Q: A tryptophan sits among the aliphatic side chains at one end of this site, with charged residues at the other. The target is a GINS subunit domain-containing protein: MFTGLRDVVEENRVENLHSVVKVMLTVDVPRLSYAGRTFEDLKKGAVLNVWRWVAEVLVARRCAEYVSKQSPANQLLQIEWREKNNPGELQPLQKYFYVELLREGVLDDYAVKKLRDIITMRMMKIVSIAAKRLDGEIVRRMTPEEEALYKAVYRVVDEWLKAIEHGEGGGDGGATS

The starting design is a 63-residue minibinder: SFFEEFKEQVKTVEEEPGNQRFKSLLEKYATIYIEAAKIYGIPITEEGKAALQKAKELLESNN

This is the structural model for those sequences.
Amino acid sequence: MFTGLRDVVEENRVENLHSVVKVMLTVDVPRLSYAGRTFEDLKKGAVLNVWRWVAEVLVARRCAEYVSKQSPANQLLQIEWREKNNPGELQPLQKYFYVELLREGVLDDYAVKKLRDIITMRMMKIVSIAAKRLDGEIVRRMTPEEEALYKAVYRVVDEWLKAIEHGEGGGDGGATS
Amino acid sequence: SFFEEFKEQVKTVEEEPGNQRFKSLLEKYATIYIEAAKIYGIPITEEGKAALQKAKELLESNN
Repeated sequence: MFTGLRDVVEENRVENLHSVVKVMLTVDVPRLSYAGRTFEDLKKGAVLNVWRWVAEVLVARRCAEYVSKQSPANQLLQIEWREKNNPGELQPLQKYFYVELLREGVLDDYAVKKLRDIITMRMMKIVSIAAKRLDGEIVRRMTPEEEALYKAVYRVVDEWLKAIEHGEGGGDGGATS
Repeated sequence: SFFEEFKEQVKTVEEEPGNQRFKSLLEKYATIYIEAAKIYGIPITEEGKAALQKAKELLESNN
């Protein structure tokens, strides 16, 4: 039933490893080779745009640091505010929103709580959108994980309503299995 | 880390060895891990070698 959701989540995680992130070298790197590319004479302080898995290796080896644009906590507070103050709307989120924030070591306990609040608010909106069988632009505001939820709820509601309406269609459903 | 995600995917395929989508994801993770080990000539840990061997066995089995 929800095995398709697990597939979507895992696929989004793997795709995110090939997204581009910005890092700054904390040491000189004489040679960096990956995916058939070679970079030489990289200096401390150089800013690189690399795939996320490359960045993870460099950071784990203490050769680089992520170039952060804003704190996750501040980002989450802004999103929470927009979701609360626009109850009839679903605010757009970038594709890798959940995957990136839920990677180990990104959020402290306070930020995790804020993320859970956002997930709950958005889940309630998405279930409502799906139950109304709304489509189009509002679905494009969902992450892949959220879209999987939307599709599952949409299908269940659609099937349920068709079953009820089939009975209303003159009772002909009584002659079938 | 992606290594922890890789280990989780190995377990996922072990639990459902006939699921071709999970095998495809496992192959992608294994490829990334092998390429990551080549950066700086970083040696694969013994745990990493064991996980790669298990992944190889799972990917070579039919359904």

How do they meet?

A: Two binder helices cover that tryptophan, the target's W53, and follow the target helix running from R6 to H18. The structures and every shift in binding here are predictions, with no measurement behind them.

Q: What does F2S do in the binder's first helix?

A: By the model, this mutant is less likely to bind. F2 rests against the target's L17, W53, E56 and V57, and serine is probably too small and polar to replace it. The mutant cannot be placed reliably, so its contacts are unknown.

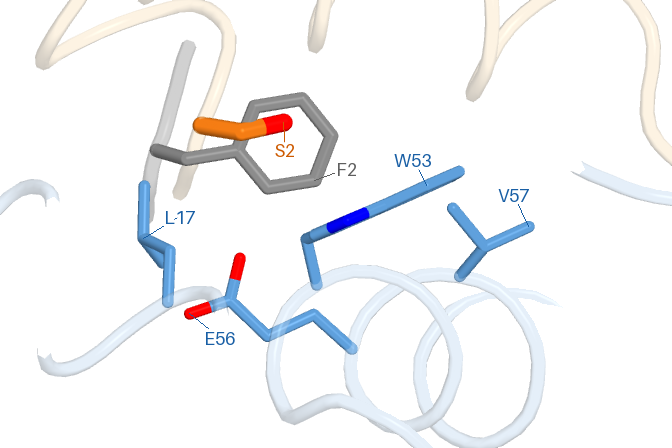
F2S beside the target's L17, W53, E56 and V57, with the old side chain gray, the new one orange and target residues blue. Only one of the repeated predictions is pictured each time, with dashes for its possible hydrogen bonds; only those that persist from model to model count as bonds in the text.

Q: And F22N, in the second helix?

A: Binding becomes far less likely in the model. F22 lies against the target's R6 and D7, while the mutant has no dependable pose. Even charged residues have carbon stretches, which a ring may cover better than an amide.

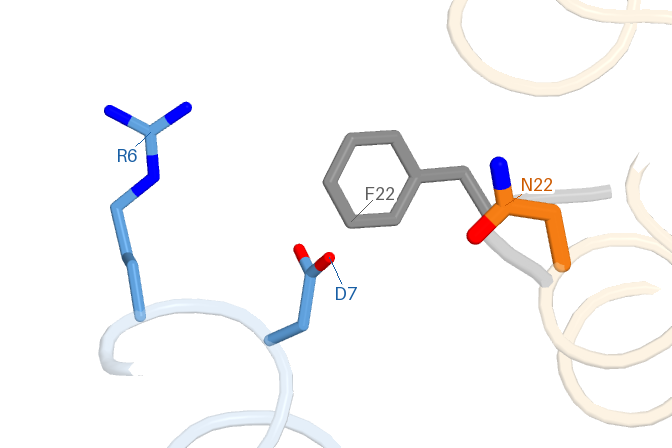
F22N with the target's R6 and D7.

Q: What about Y40A, at the end of that helix?

A: The model makes it far more likely to bind, and it becomes the best design so far. Y40 touched the target's V29, L58 and C63, whereas A40 meets R61. The binder's Q9 gains a hydrogen bond to target E10, and its I39 reaches target V54, though two salt bridges and a backbone hydrogen bond go. Shedding the bulky ring may let the binder settle better.

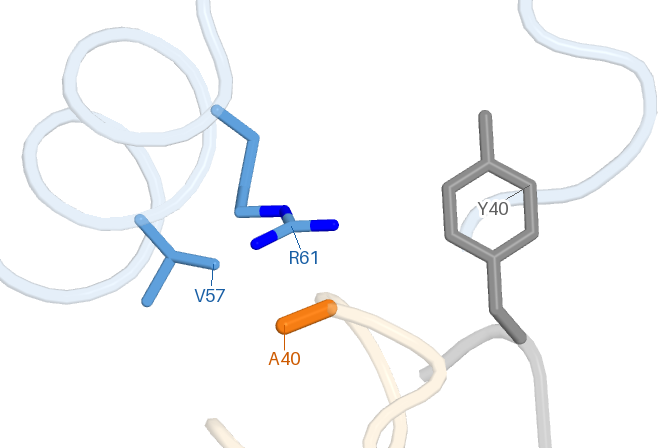
Y40A near the target's V57 and R61, with the old binder laid onto the new pose.

Q: With A40 in place, how does R21Y fare?

A: It is far less likely to bind, by the model. Early in the second helix, R21 forms a salt bridge with the target's D7. Tyrosine still touches D7 but cannot pair with its charge, which plausibly explains the drop.

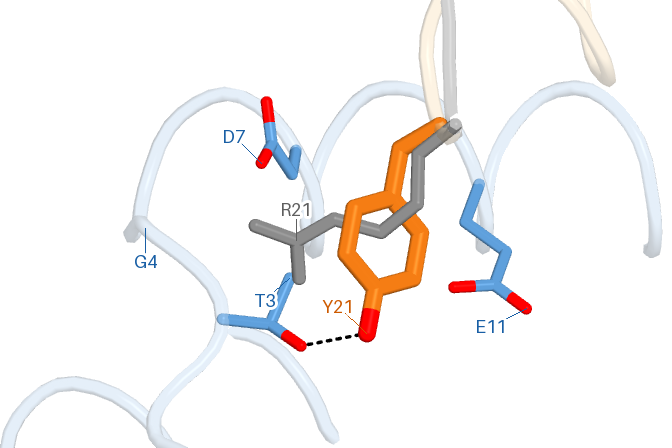
R21Y with the target's T3, G4, D7 and E11.

Q: What happens with F2D?

A: Predicted binding is far less likely, and no trustworthy pose emerges. Aspartate would remove the ring from the target's L17, W53 and V57 and bring a negative charge near E56. Like serine, it suggests that this spot needs a hydrophobic group.

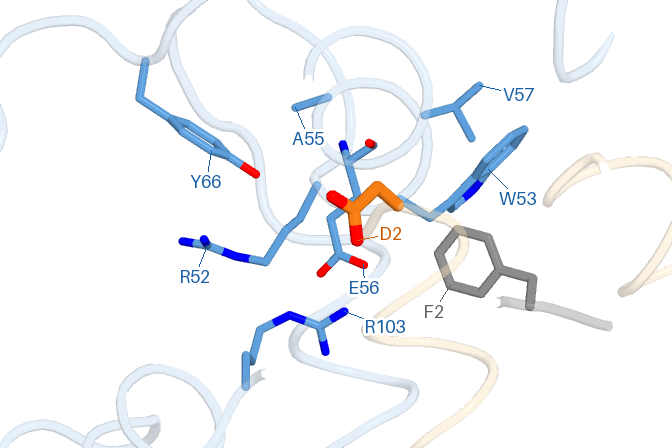
F2D laid onto the earlier design's pose, near target residues including W53, E56 and V57.

Q: And K28W, midway along the second helix?

A: The model rates it far less likely to bind. K28 leans on the target's V14, and tryptophan keeps that contact and adds H18. The binder's Q9 loses its hydrogen bond, but the contacts do not clearly explain so large a drop.

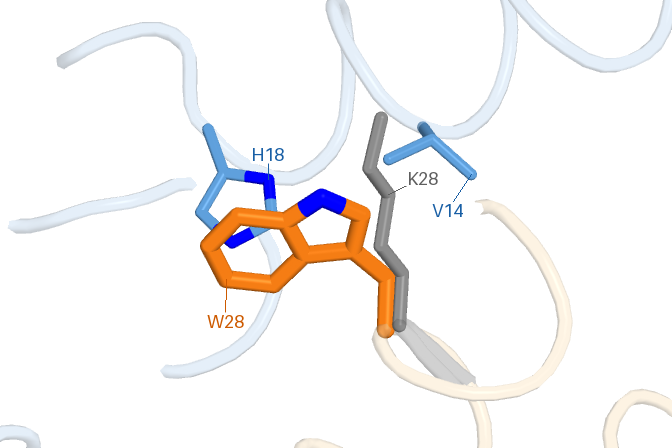
K28W with the target's V14 and H18.

Q: What does E16D do, in the loop between the helices?

A: It is about as likely to bind, by the model, and is not kept. Neither acid holds a steady contact with the target. The binder's Q9 loses its hydrogen bond here too, so that bond alone seems to matter little.

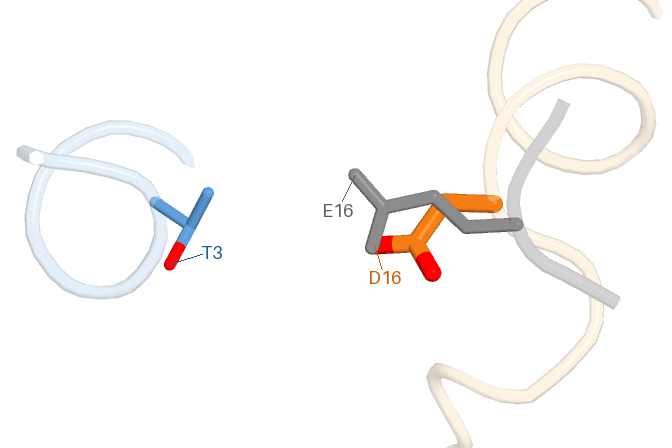
E16D with the target's T3.

Q: How about I39R, late in the second helix?

A: This mutant comes out far less likely to bind in the model. I39 nestles among the target's L32, Y34, W53, V54 and V57. The mutant's placement is uncertain, but a long, charged side chain probably suits that hydrophobic patch poorly.

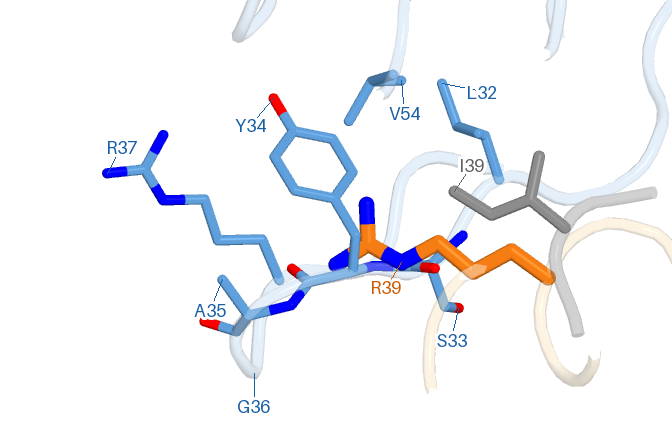
I39R laid onto the earlier design's pose, near target residues including L32, Y34 and V54.

Q: Back in the loop, what about E16Y?

A: The modelled chance of binding hardly moves, so E16 stays. Tyrosine reaches the target's T3, where glutamate had no lasting partner, and the binder's E15 pairs with target R6. These peripheral contacts apparently add little.

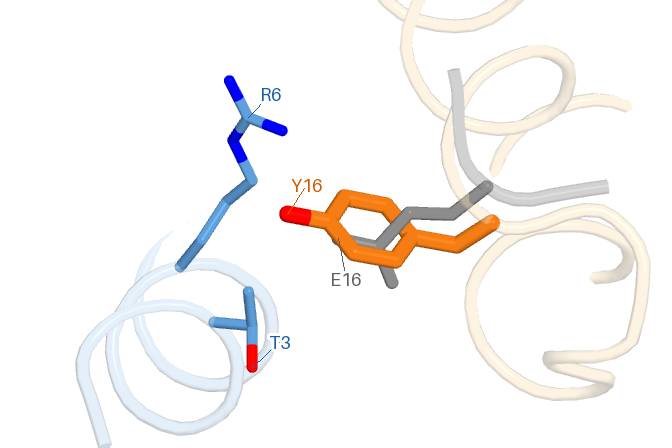
E16Y with the target's T3 and R6.

Q: And T12D, in the first helix?

A: Binding is about equally likely by the model, and the edit is left behind. T12 only grazes the target's R6, while aspartate forms a salt bridge with it. Contacts elsewhere come and go, perhaps cancelling any benefit.

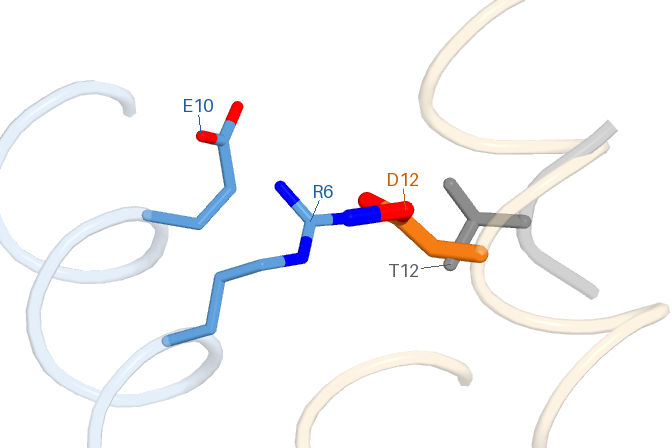
T12D with the target's R6 and E10.

Q: What does Y29L do in the second helix?

A: The model finds it about as likely to bind, so Y29 remains. Both side chains touch the target's V14, suggesting that this contact needs no aromatic ring.

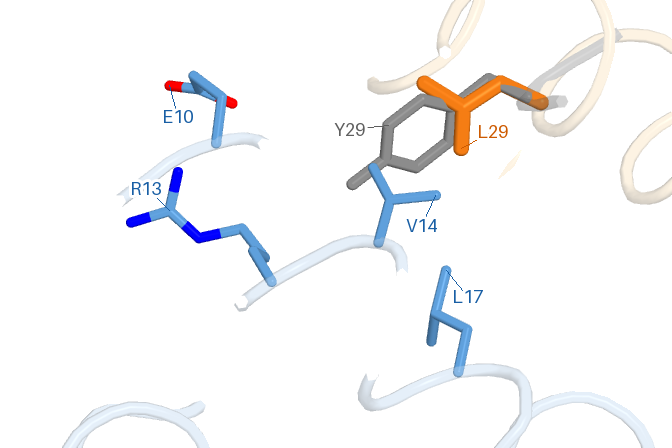
Y29L with the target's E10, R13, V14 and L17.

Q: And I32Q, a turn further on?

A: It is far less likely to bind, the model says. I32 fits against the target's L17, H18 and W53, and the mutant yields no convincing pose. A polar amide is presumably a poor substitute on this largely nonpolar surface.

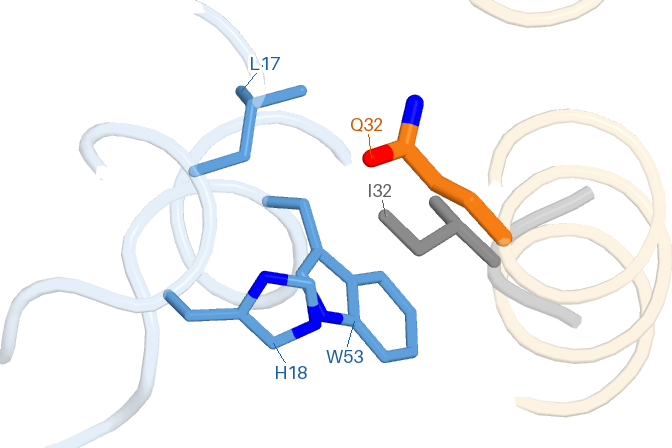
I32Q with the target's L17, H18 and W53.

Q: How does T12L fare?

A: By the model it is more likely to bind, and the edit joins Y40A in the best design so far. Where threonine brushed the target's R6, leucine lies against both R6 and E10, probably covering their carbon stretches. The binder's E8, N19 and Y29 also gain contacts with the target's R13, D7 and L17, respectively.

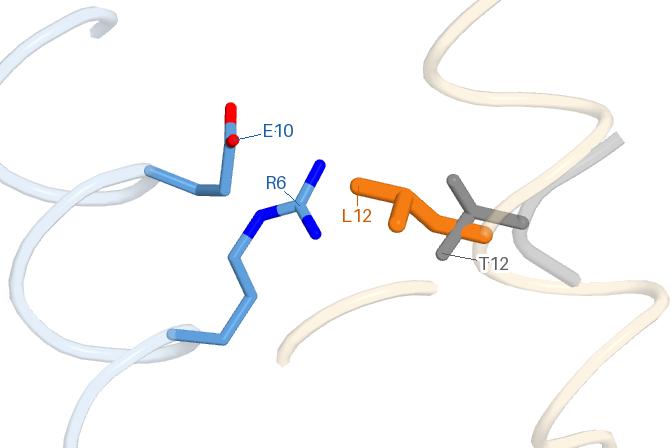
T12L with the target's R6 and E10.

Q: On that design, what does A40E do?

A: The model makes binding far less likely. A40 sits snugly against the target's R61 and hydrogen bonds to it through the backbone. Glutamate keeps the bond but loses the packing, and forms no salt bridge despite its opposite charge. It may simply be too large.

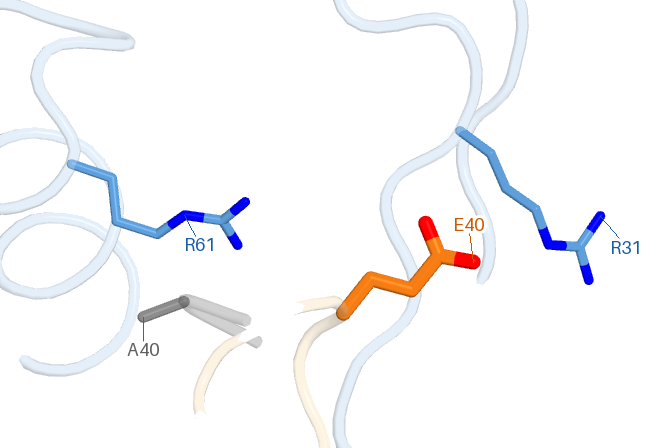
A40E near the target's R31 and R61, with the old binder laid onto the new pose.

Q: And A40T?

A: That mutant is less likely to bind, by the model. Threonine still touches the target's R61, but the backbone hydrogen bond disappears. Taken with tyrosine and glutamate, it suggests there is room here for only a very small side chain.

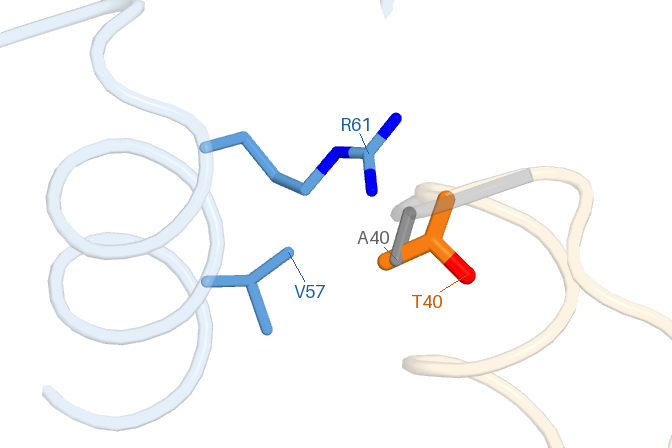
A40T with the target's V57 and R61.

Q: What about Y29H?

A: The predicted likelihood of binding is much the same, and the edit is not carried forward. Tyrosine now touches the target's V14 and L17, while histidine keeps only V14. As with leucine, the position looks tolerant.

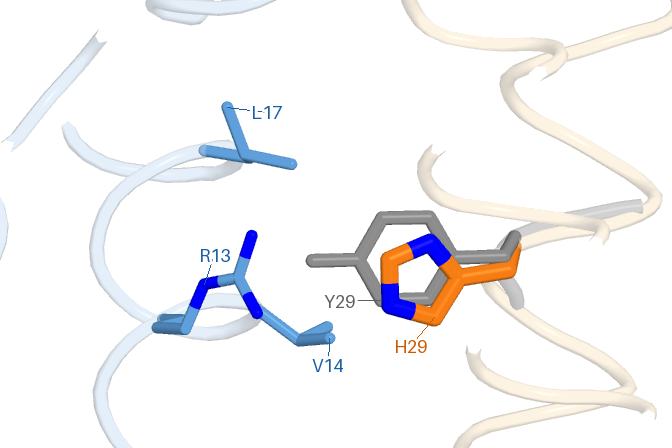
Y29H with the target's R13, V14 and L17.

Q: And L25V, in the second helix?

A: It is more likely to bind in the model, and becomes the best design so far. Valine meets the same target residues as leucine, E10, E11 and V14, while the binder's E8 loses its salt bridge to target R13. A shorter side chain may fit more comfortably, but the contacts do not explain the gain.

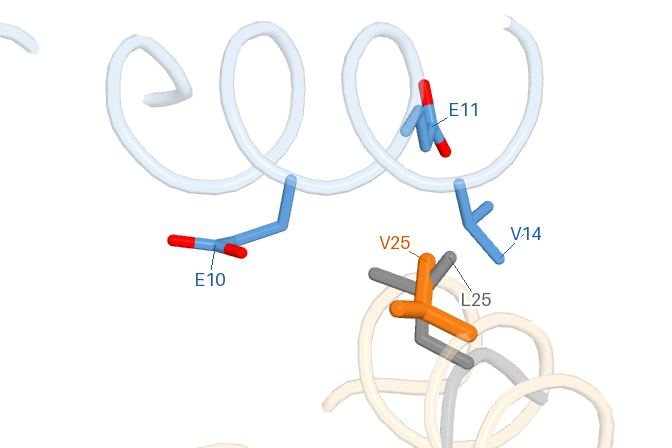
L25V with the target's E10, E11 and V14.

Q: Which design ranks highest overall?

A: The one carrying Y40A, T12L and L25V, which the model finds far more likely to bind than the start, with a confidently predicted interface. Its sequence is: SFFEEFKEQVKLVEEEPGNQRFKSVLEKYATIYIEAAKIAGIPITEEGKAALQKAKELLESNN

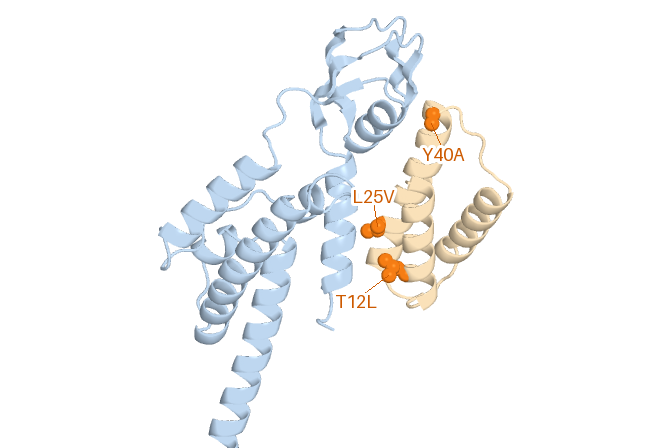
The whole final complex, with the target pale blue, the binder pale orange and side chains that differ from the start as orange spheres.

Q: So what does this target want from a binder?

A: The predictions favor hydrophobic side chains around the target's W53, supplied by the binder's F2, I32 and I39, and a small alanine at binder position 40 beside target R61. Along the target's charged helix, they favor nonpolar packing from the binder's L12, F22 and V25, plus a positive R21, which in the final design pairs with target D7 and E11. Binder positions 16 and 29 tolerate the replacements tried. The predictions argue against polar or charged replacements at binder positions 2, 22, 32 and 39, tyrosine at 21, tryptophan at 28, and side chains bulkier than alanine at 40.